Editing a minibinder against a lactococcin 972 family bacteriocin

The starting design is a 66-residue helical minibinder that rests its third and fourth helices, and the loop between them, against a loop-rich face of its target, a lactococcin 972 family bacteriocin from Lactobacillaceae. All structures and binding effects here are model predictions, and experiments might show something different.

Target sequence: MSVVGKFVPFILGLGLIGGFSSYSVNATSLTLNVRTPSSGSVTLDNNDNVVSASSPVIYNLAKNAEDSTSNSPGLQSRTAVNMANSRWVYYSDHHNYINGYKQGHSNYLHHKQRHGSYAKVGGSGDGWRYASAQKWSNSNGAGKGTFVAKYDAPYN

Starting binder: MESFEELFARAKALKADPEKFDSLSKKYRRALRRIIRAYQNNPQARSESDRRIAKKDMIKIIKLAQ

The binder's K27, Y28, A31 and D57 surround target I98, while its I35, I53 and A54 lie against target Y97. Binder R34, Y39, R46 and D50 add hydrogen bonds, mostly along the target's H94 to I98 stretch. This design is the first baseline, and edits, always on the binder, carry forward only when a variant beats the baseline.

What do R34I, A38F and N42H do? The variant scores below the baseline, with no reliable placement on the target. Isoleucine cannot make R34's hydrogen bonds to the backbone of target Y97 and I98, and phenylalanine adds bulk where A38 skimmed target N47 and Y97. N42 had no stable contact.

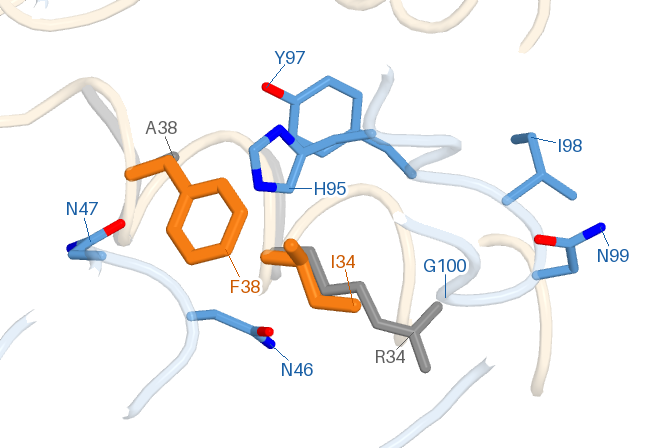
R34I and A38F overlaid on the baseline pose near target N47, Y97 and I98, with old side chains gray, new ones orange and target residues blue. Only one of the repeated predictions is pictured each time, with dashes for its possible hydrogen bonds; the text counts only contacts that most of the models share.

How about K27A, R46E and D50L? They come out far behind in the prediction, and the pose is uncertain. Alanine shortens a side chain touching target I98, glutamate reverses the charge of one bonded to target N46, N47, H95 and Y97, and leucine cannot reproduce D50's hydrogen bonds to target H94 and H95.

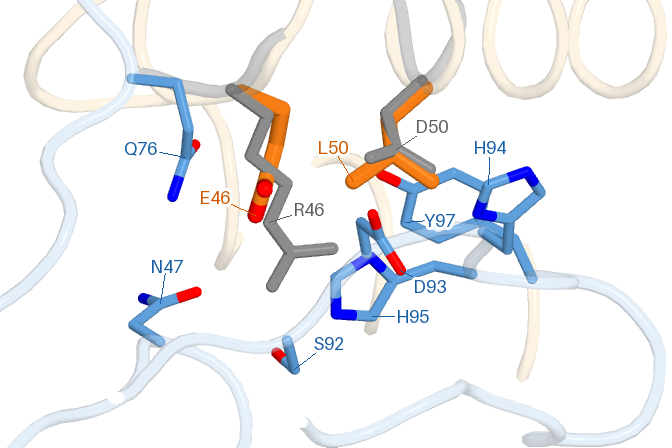
R46E and D50L overlaid on the baseline pose near target N47, H94 and H95.

What happens with Q44W and D50M? The modelled interaction gets much weaker, leaving no dependable structure. Q44 only grazed target L75, so the likelier cause is replacing D50's carboxylate with a nonpolar chain beside target H94 and H95.

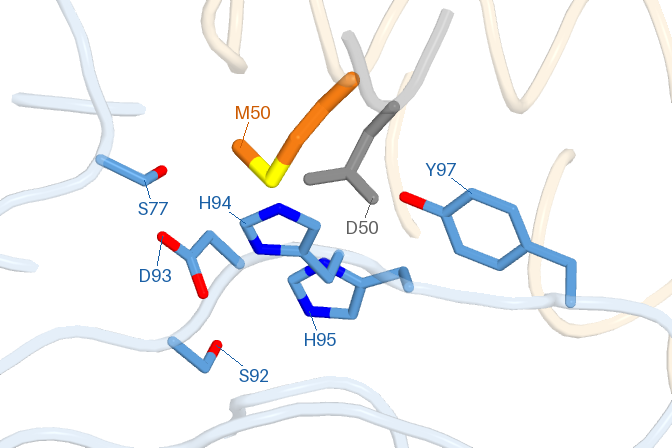
D50M beside target D93, H94 and H95.

How do A31Y, Q44I and D50V fare? They are predicted to be very damaging, and the binder finds no clear seat. Valine also lacks D50's hydrogen-bonding group, while tyrosine may be too large for the spot where A31 met target I98. Their effects cannot be separated from each other or from the loop edit.

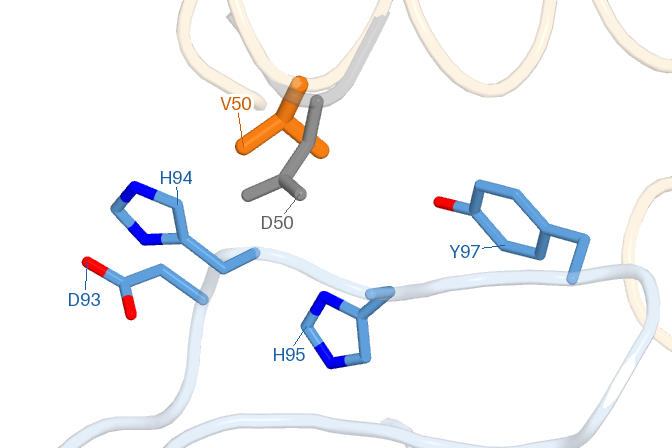
D50V overlaid on the baseline pose near target H94 and H95.

And N42M, R46N and D50M? This variant scores far below the baseline, its placement unresolved. Asparagine is polar but probably too short for R46's network, so together with methionine at 50 it may strip target H95 of its hydrogen-bond partners.

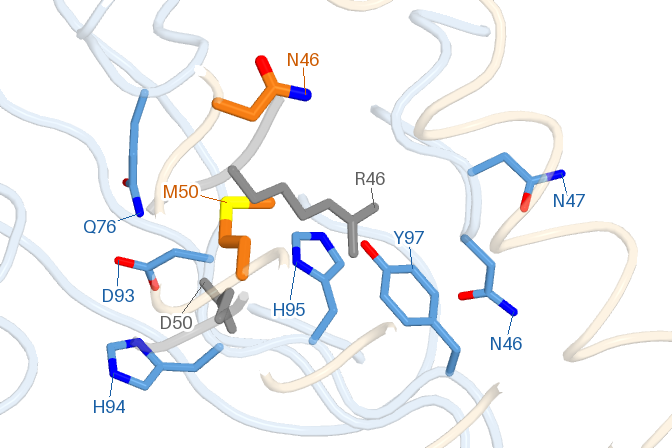
D50M and R46N near target N47, H95 and Y97.

What does K27Y do alone? It makes the modelled interaction much weaker. K27 leaned on target I98, and a rigid aromatic ring may fit there less easily than a flexible lysine. Without a trustworthy pose, that remains an inference.

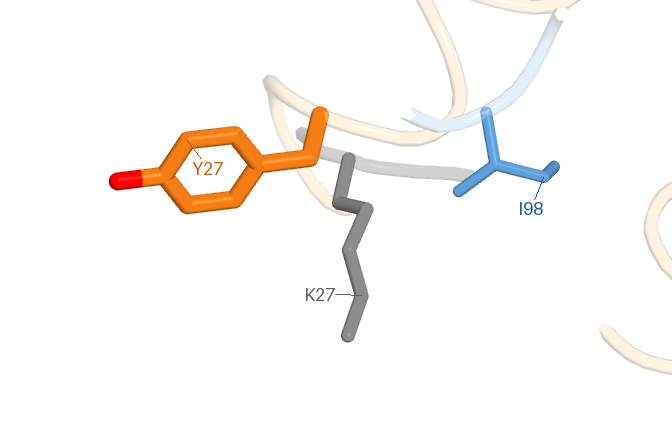
K27Y beside target I98.

What follows from Y28N and R46A? The pair comes out behind in the prediction, and the binder shifts. N28 only brushes target I98, which the tyrosine rested against, and A46 trades arginine's hydrogen bonds for contact with target Q76. New packing forms against target Y97 and L75, but binder R34, Y39 and D50 all lose hydrogen bonding.

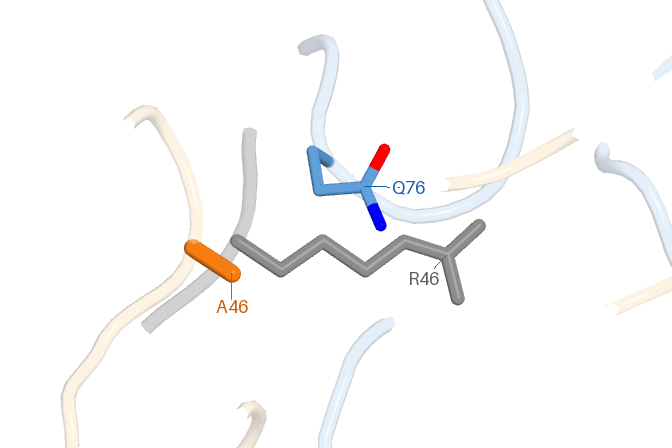
R46A near target Q76, with the old binder overlaid on the new pose.

What about two tyrosines, R46Y and D57Y? They are predicted to be highly damaging. Rings replace the arginine that bonded to target N47 and H95 and the aspartate that flanked target I98. Crowding is plausible, though the new contacts cannot be read reliably.

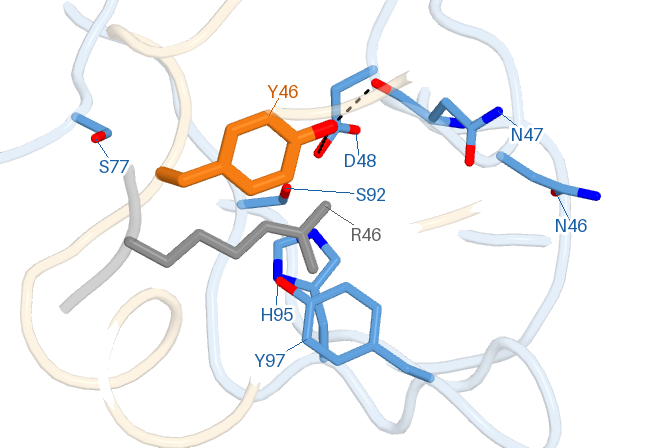
R46Y among target N47, H95 and Y97.

How does the binder take A31W and I35L? It scores far below the baseline and has no settled pose. Tryptophan may overfill A31's space beside target I98, while leucine moves the branch point of a side chain that lay against target Y97.

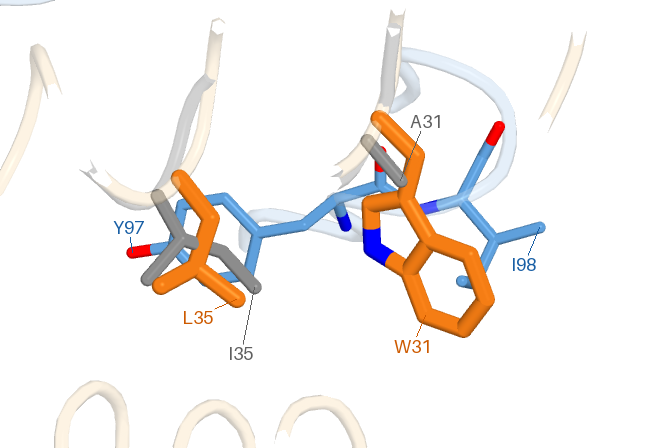
A31W and I35L overlaid on the baseline pose beside target Y97 and I98.

Where do K27R and A54G land? They fall far behind in the prediction, with the placement in doubt. Arginine keeps the charge beside target I98 but has a broader tip. Glycine removes the methyl group touching target Y97 and may loosen the fourth helix. Either edit could be responsible.

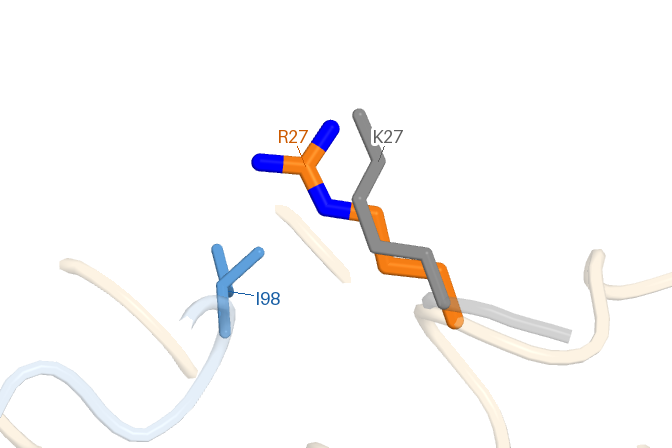
K27R beside target I98.

What comes of Y39K, R46Q and I61M? The modelled interaction weakens sharply, and no convincing pose emerges. The edits remove the hydroxyl that bonded to target Y97, shorten the loop side chain that reached target H95, and alter a glancing contact with target I98.

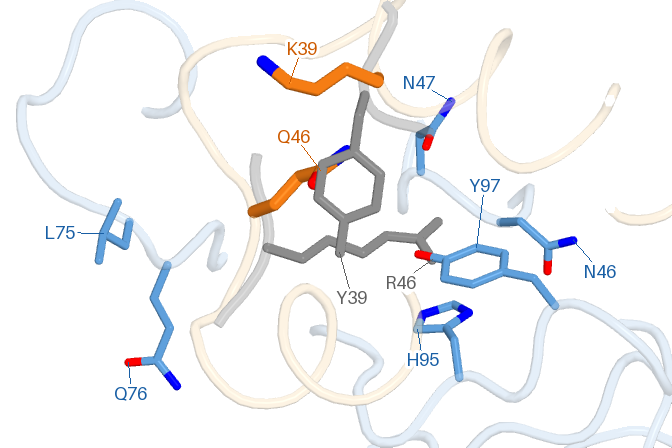
R46Q and Y39K near target N47, H95 and Y97.

What about L14M, R46G and K60E? This variant comes out ahead in the prediction and becomes the baseline. E60 reaches target I98, where K60 had no lasting contact, while neither M14 nor G46 holds the target steadily. The binder shifts, bringing its A31 against target Y97 and its A38 into a backbone-to-backbone hydrogen bond with target L75.

The price is R46's network, the hydrogen bonds from binder R34 and Y39 to the target's Y97 and I98 region, and a close approach of binder D50 to the similarly charged target D93. Glycine may let the loop settle differently, but no edit is isolated here.

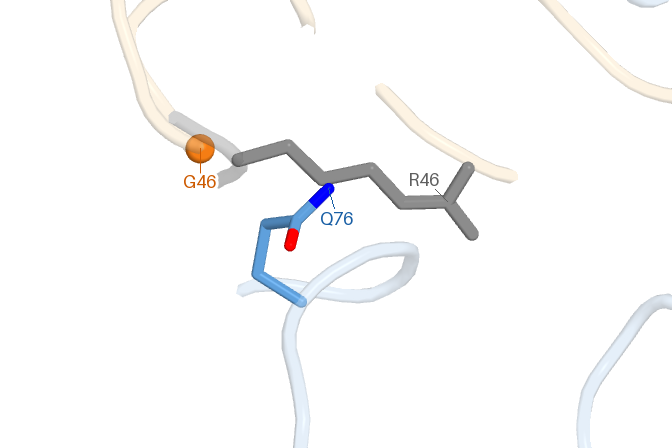
R46G near target Q76, with the old binder overlaid on the new pose.

Does K56E make a difference? It is predicted to be advantageous and joins the baseline. Neither side chain makes a stable contact with the target, so the contacts do not explain the gain.

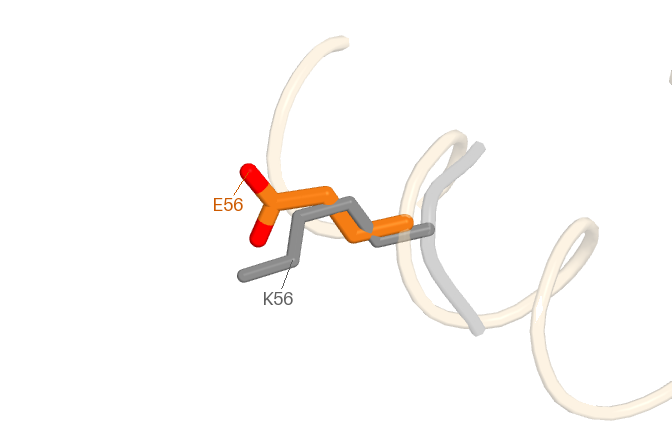
K56E, with no target residue near enough to draw.

How do G46I, I53N and A54H work out? They score far below the baseline, without a dependable pose. Asparagine puts a polar group where I53 lay against target H94 and N96, and histidine may crowd target Y97, which A54 touched. Isoleucine could also restrict the binder's loop near target L75.

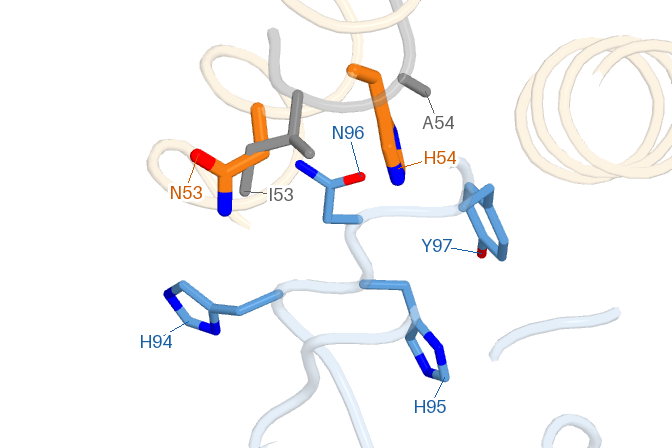
I53N and A54H beside target H94, N96 and Y97.

What do R34N and A45V bring? The modelled interaction gets stronger, and both edits are kept. N34 stays against target Y97 but gives up the bonds R34 had by now formed with target N46 and H95. V45 keeps alanine's contact with target L75 and, being larger, also reaches S77.

Elsewhere, binder A38 meets target Y97, binder Q40 and N41 bond to the backbone of target S72, and the close pairing of binder D50 and target D93 charges disappears. Together, the edits seem to seat the binder better along the target's S72 to S77 loop.

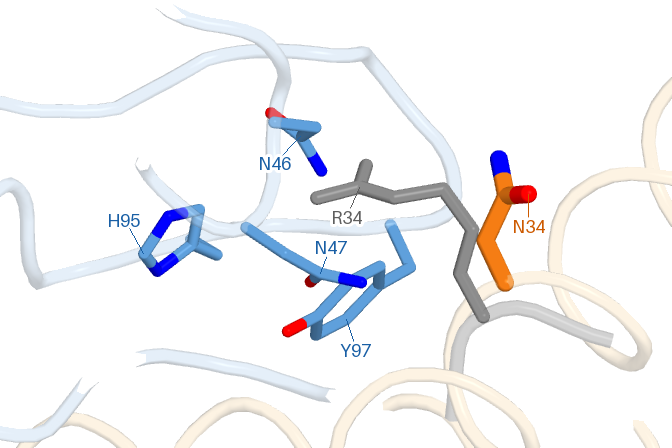
R34N near target N46, H95 and Y97.

What happens with R37H, A38W and N41K? They come out far behind in the prediction. H37 remains peripheral, and W38 still touches target Y97 but loses the backbone bond to target L75. As the binder shifts, its positions 40 and 41 release target S72, its V45 leaves target L75, and its D50 again nears the charge of target D93. Tryptophan may be wedging the surfaces apart.

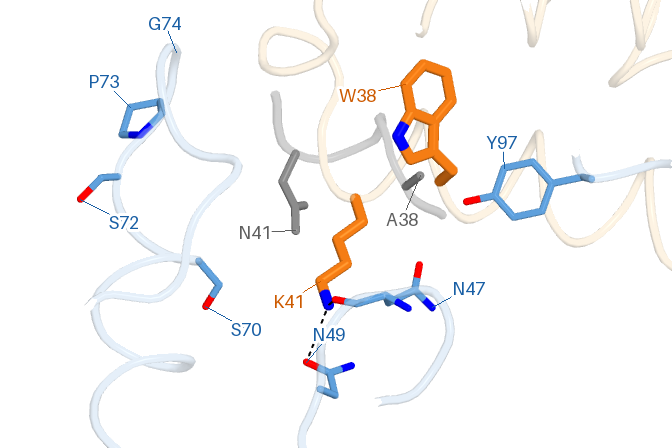
A38W and N41K near target S72, G74 and Y97.

And V45A with D57Q? The pair scores below the baseline. Q57 keeps aspartate's contacts with target Y97 and I98, adding a bond to the target's H95 backbone and contact with its N96. However, A45 loses target S77, binder Q40 and S49 let go of target S72 and H94, and binder D50 approaches the like charge of target D93. These losses apparently outweigh the local gain.

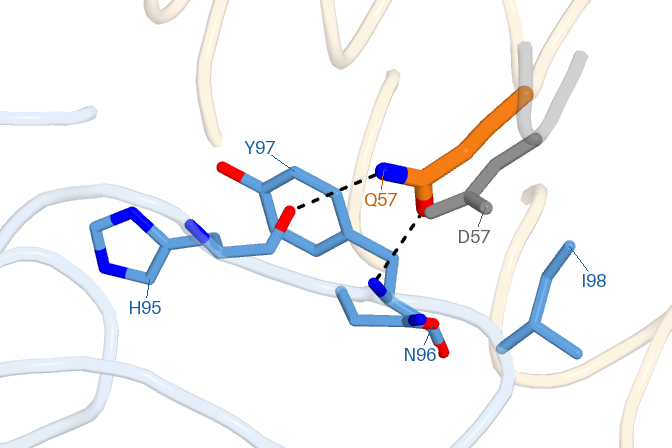
D57Q beside target H95, N96, Y97 and I98.

What does A38Q do by itself? It is predicted to be severely damaging. Glutamine gains hydrogen bonds to target N47 and S77, and binder R37 forms a salt bridge with target D45. Yet the backbone bond to target L75 goes, along with binder V45's contact there and the bonds to target S72. As with tryptophan, a larger side chain seems to prevent the close approach that alanine allows.

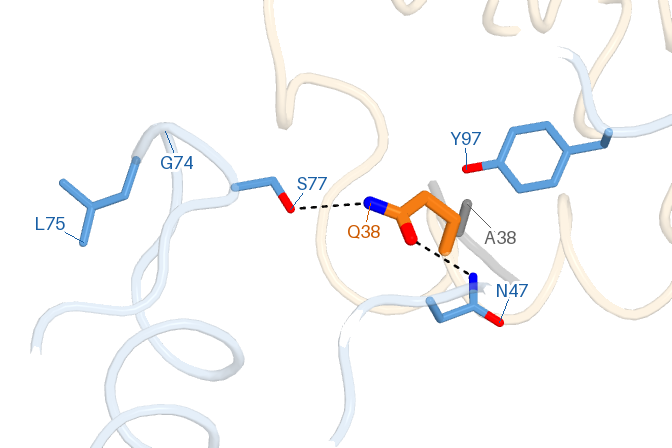
A38Q among target N47, L75, S77 and Y97.

The best design overall carries L14M, R34N, A45V, R46G, K56E and K60E. It scores far above the start, with a confidently predicted interface.

Final binder: MESFEELFARAKAMKADPEKFDSLSKKYRRALRNIIRAYQNNPQVGSESDRRIAKEDMIEIIKLAQ

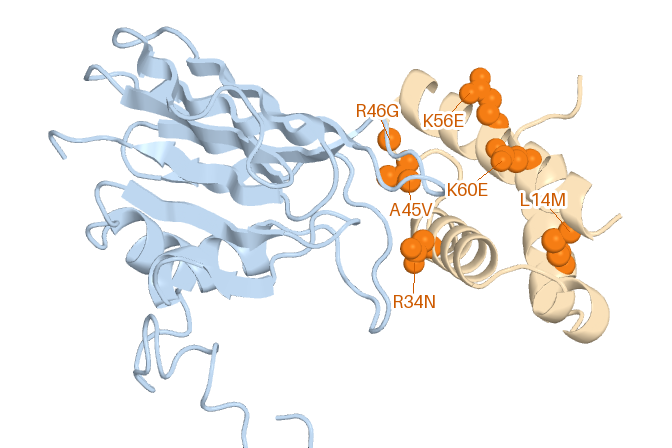
The final complex, with the target pale blue, the binder pale orange and side chains that differ from the start as orange spheres.

For this target, the predictions favor a close fit around Y97 and I98. Binder A31, N34, I35, A38 and A54 cradle the tyrosine, while K27, Y28, A31, D57, E60 and I61 enclose the isoleucine. The target's H94 and H95 take short polar partners, binder S49 and D50. Along the target's S72 to S77 loop, the favored binder has a small residue at 38, amides at 40 and 41, and a compact hydrophobic side chain at 45. Away from direct contact, glutamate is preferred to lysine at 56.

The clearest edits to avoid are K27Y and A38Q, each tested alone. Variants with aromatics at 31, nonpolar residues at 50 or replacements for A54 also fall far behind in the prediction, though always alongside other edits. Extra side-chain hydrogen bonds appear to be a poor trade when they cost the binder its contacts with the target's S72 to S77 loop.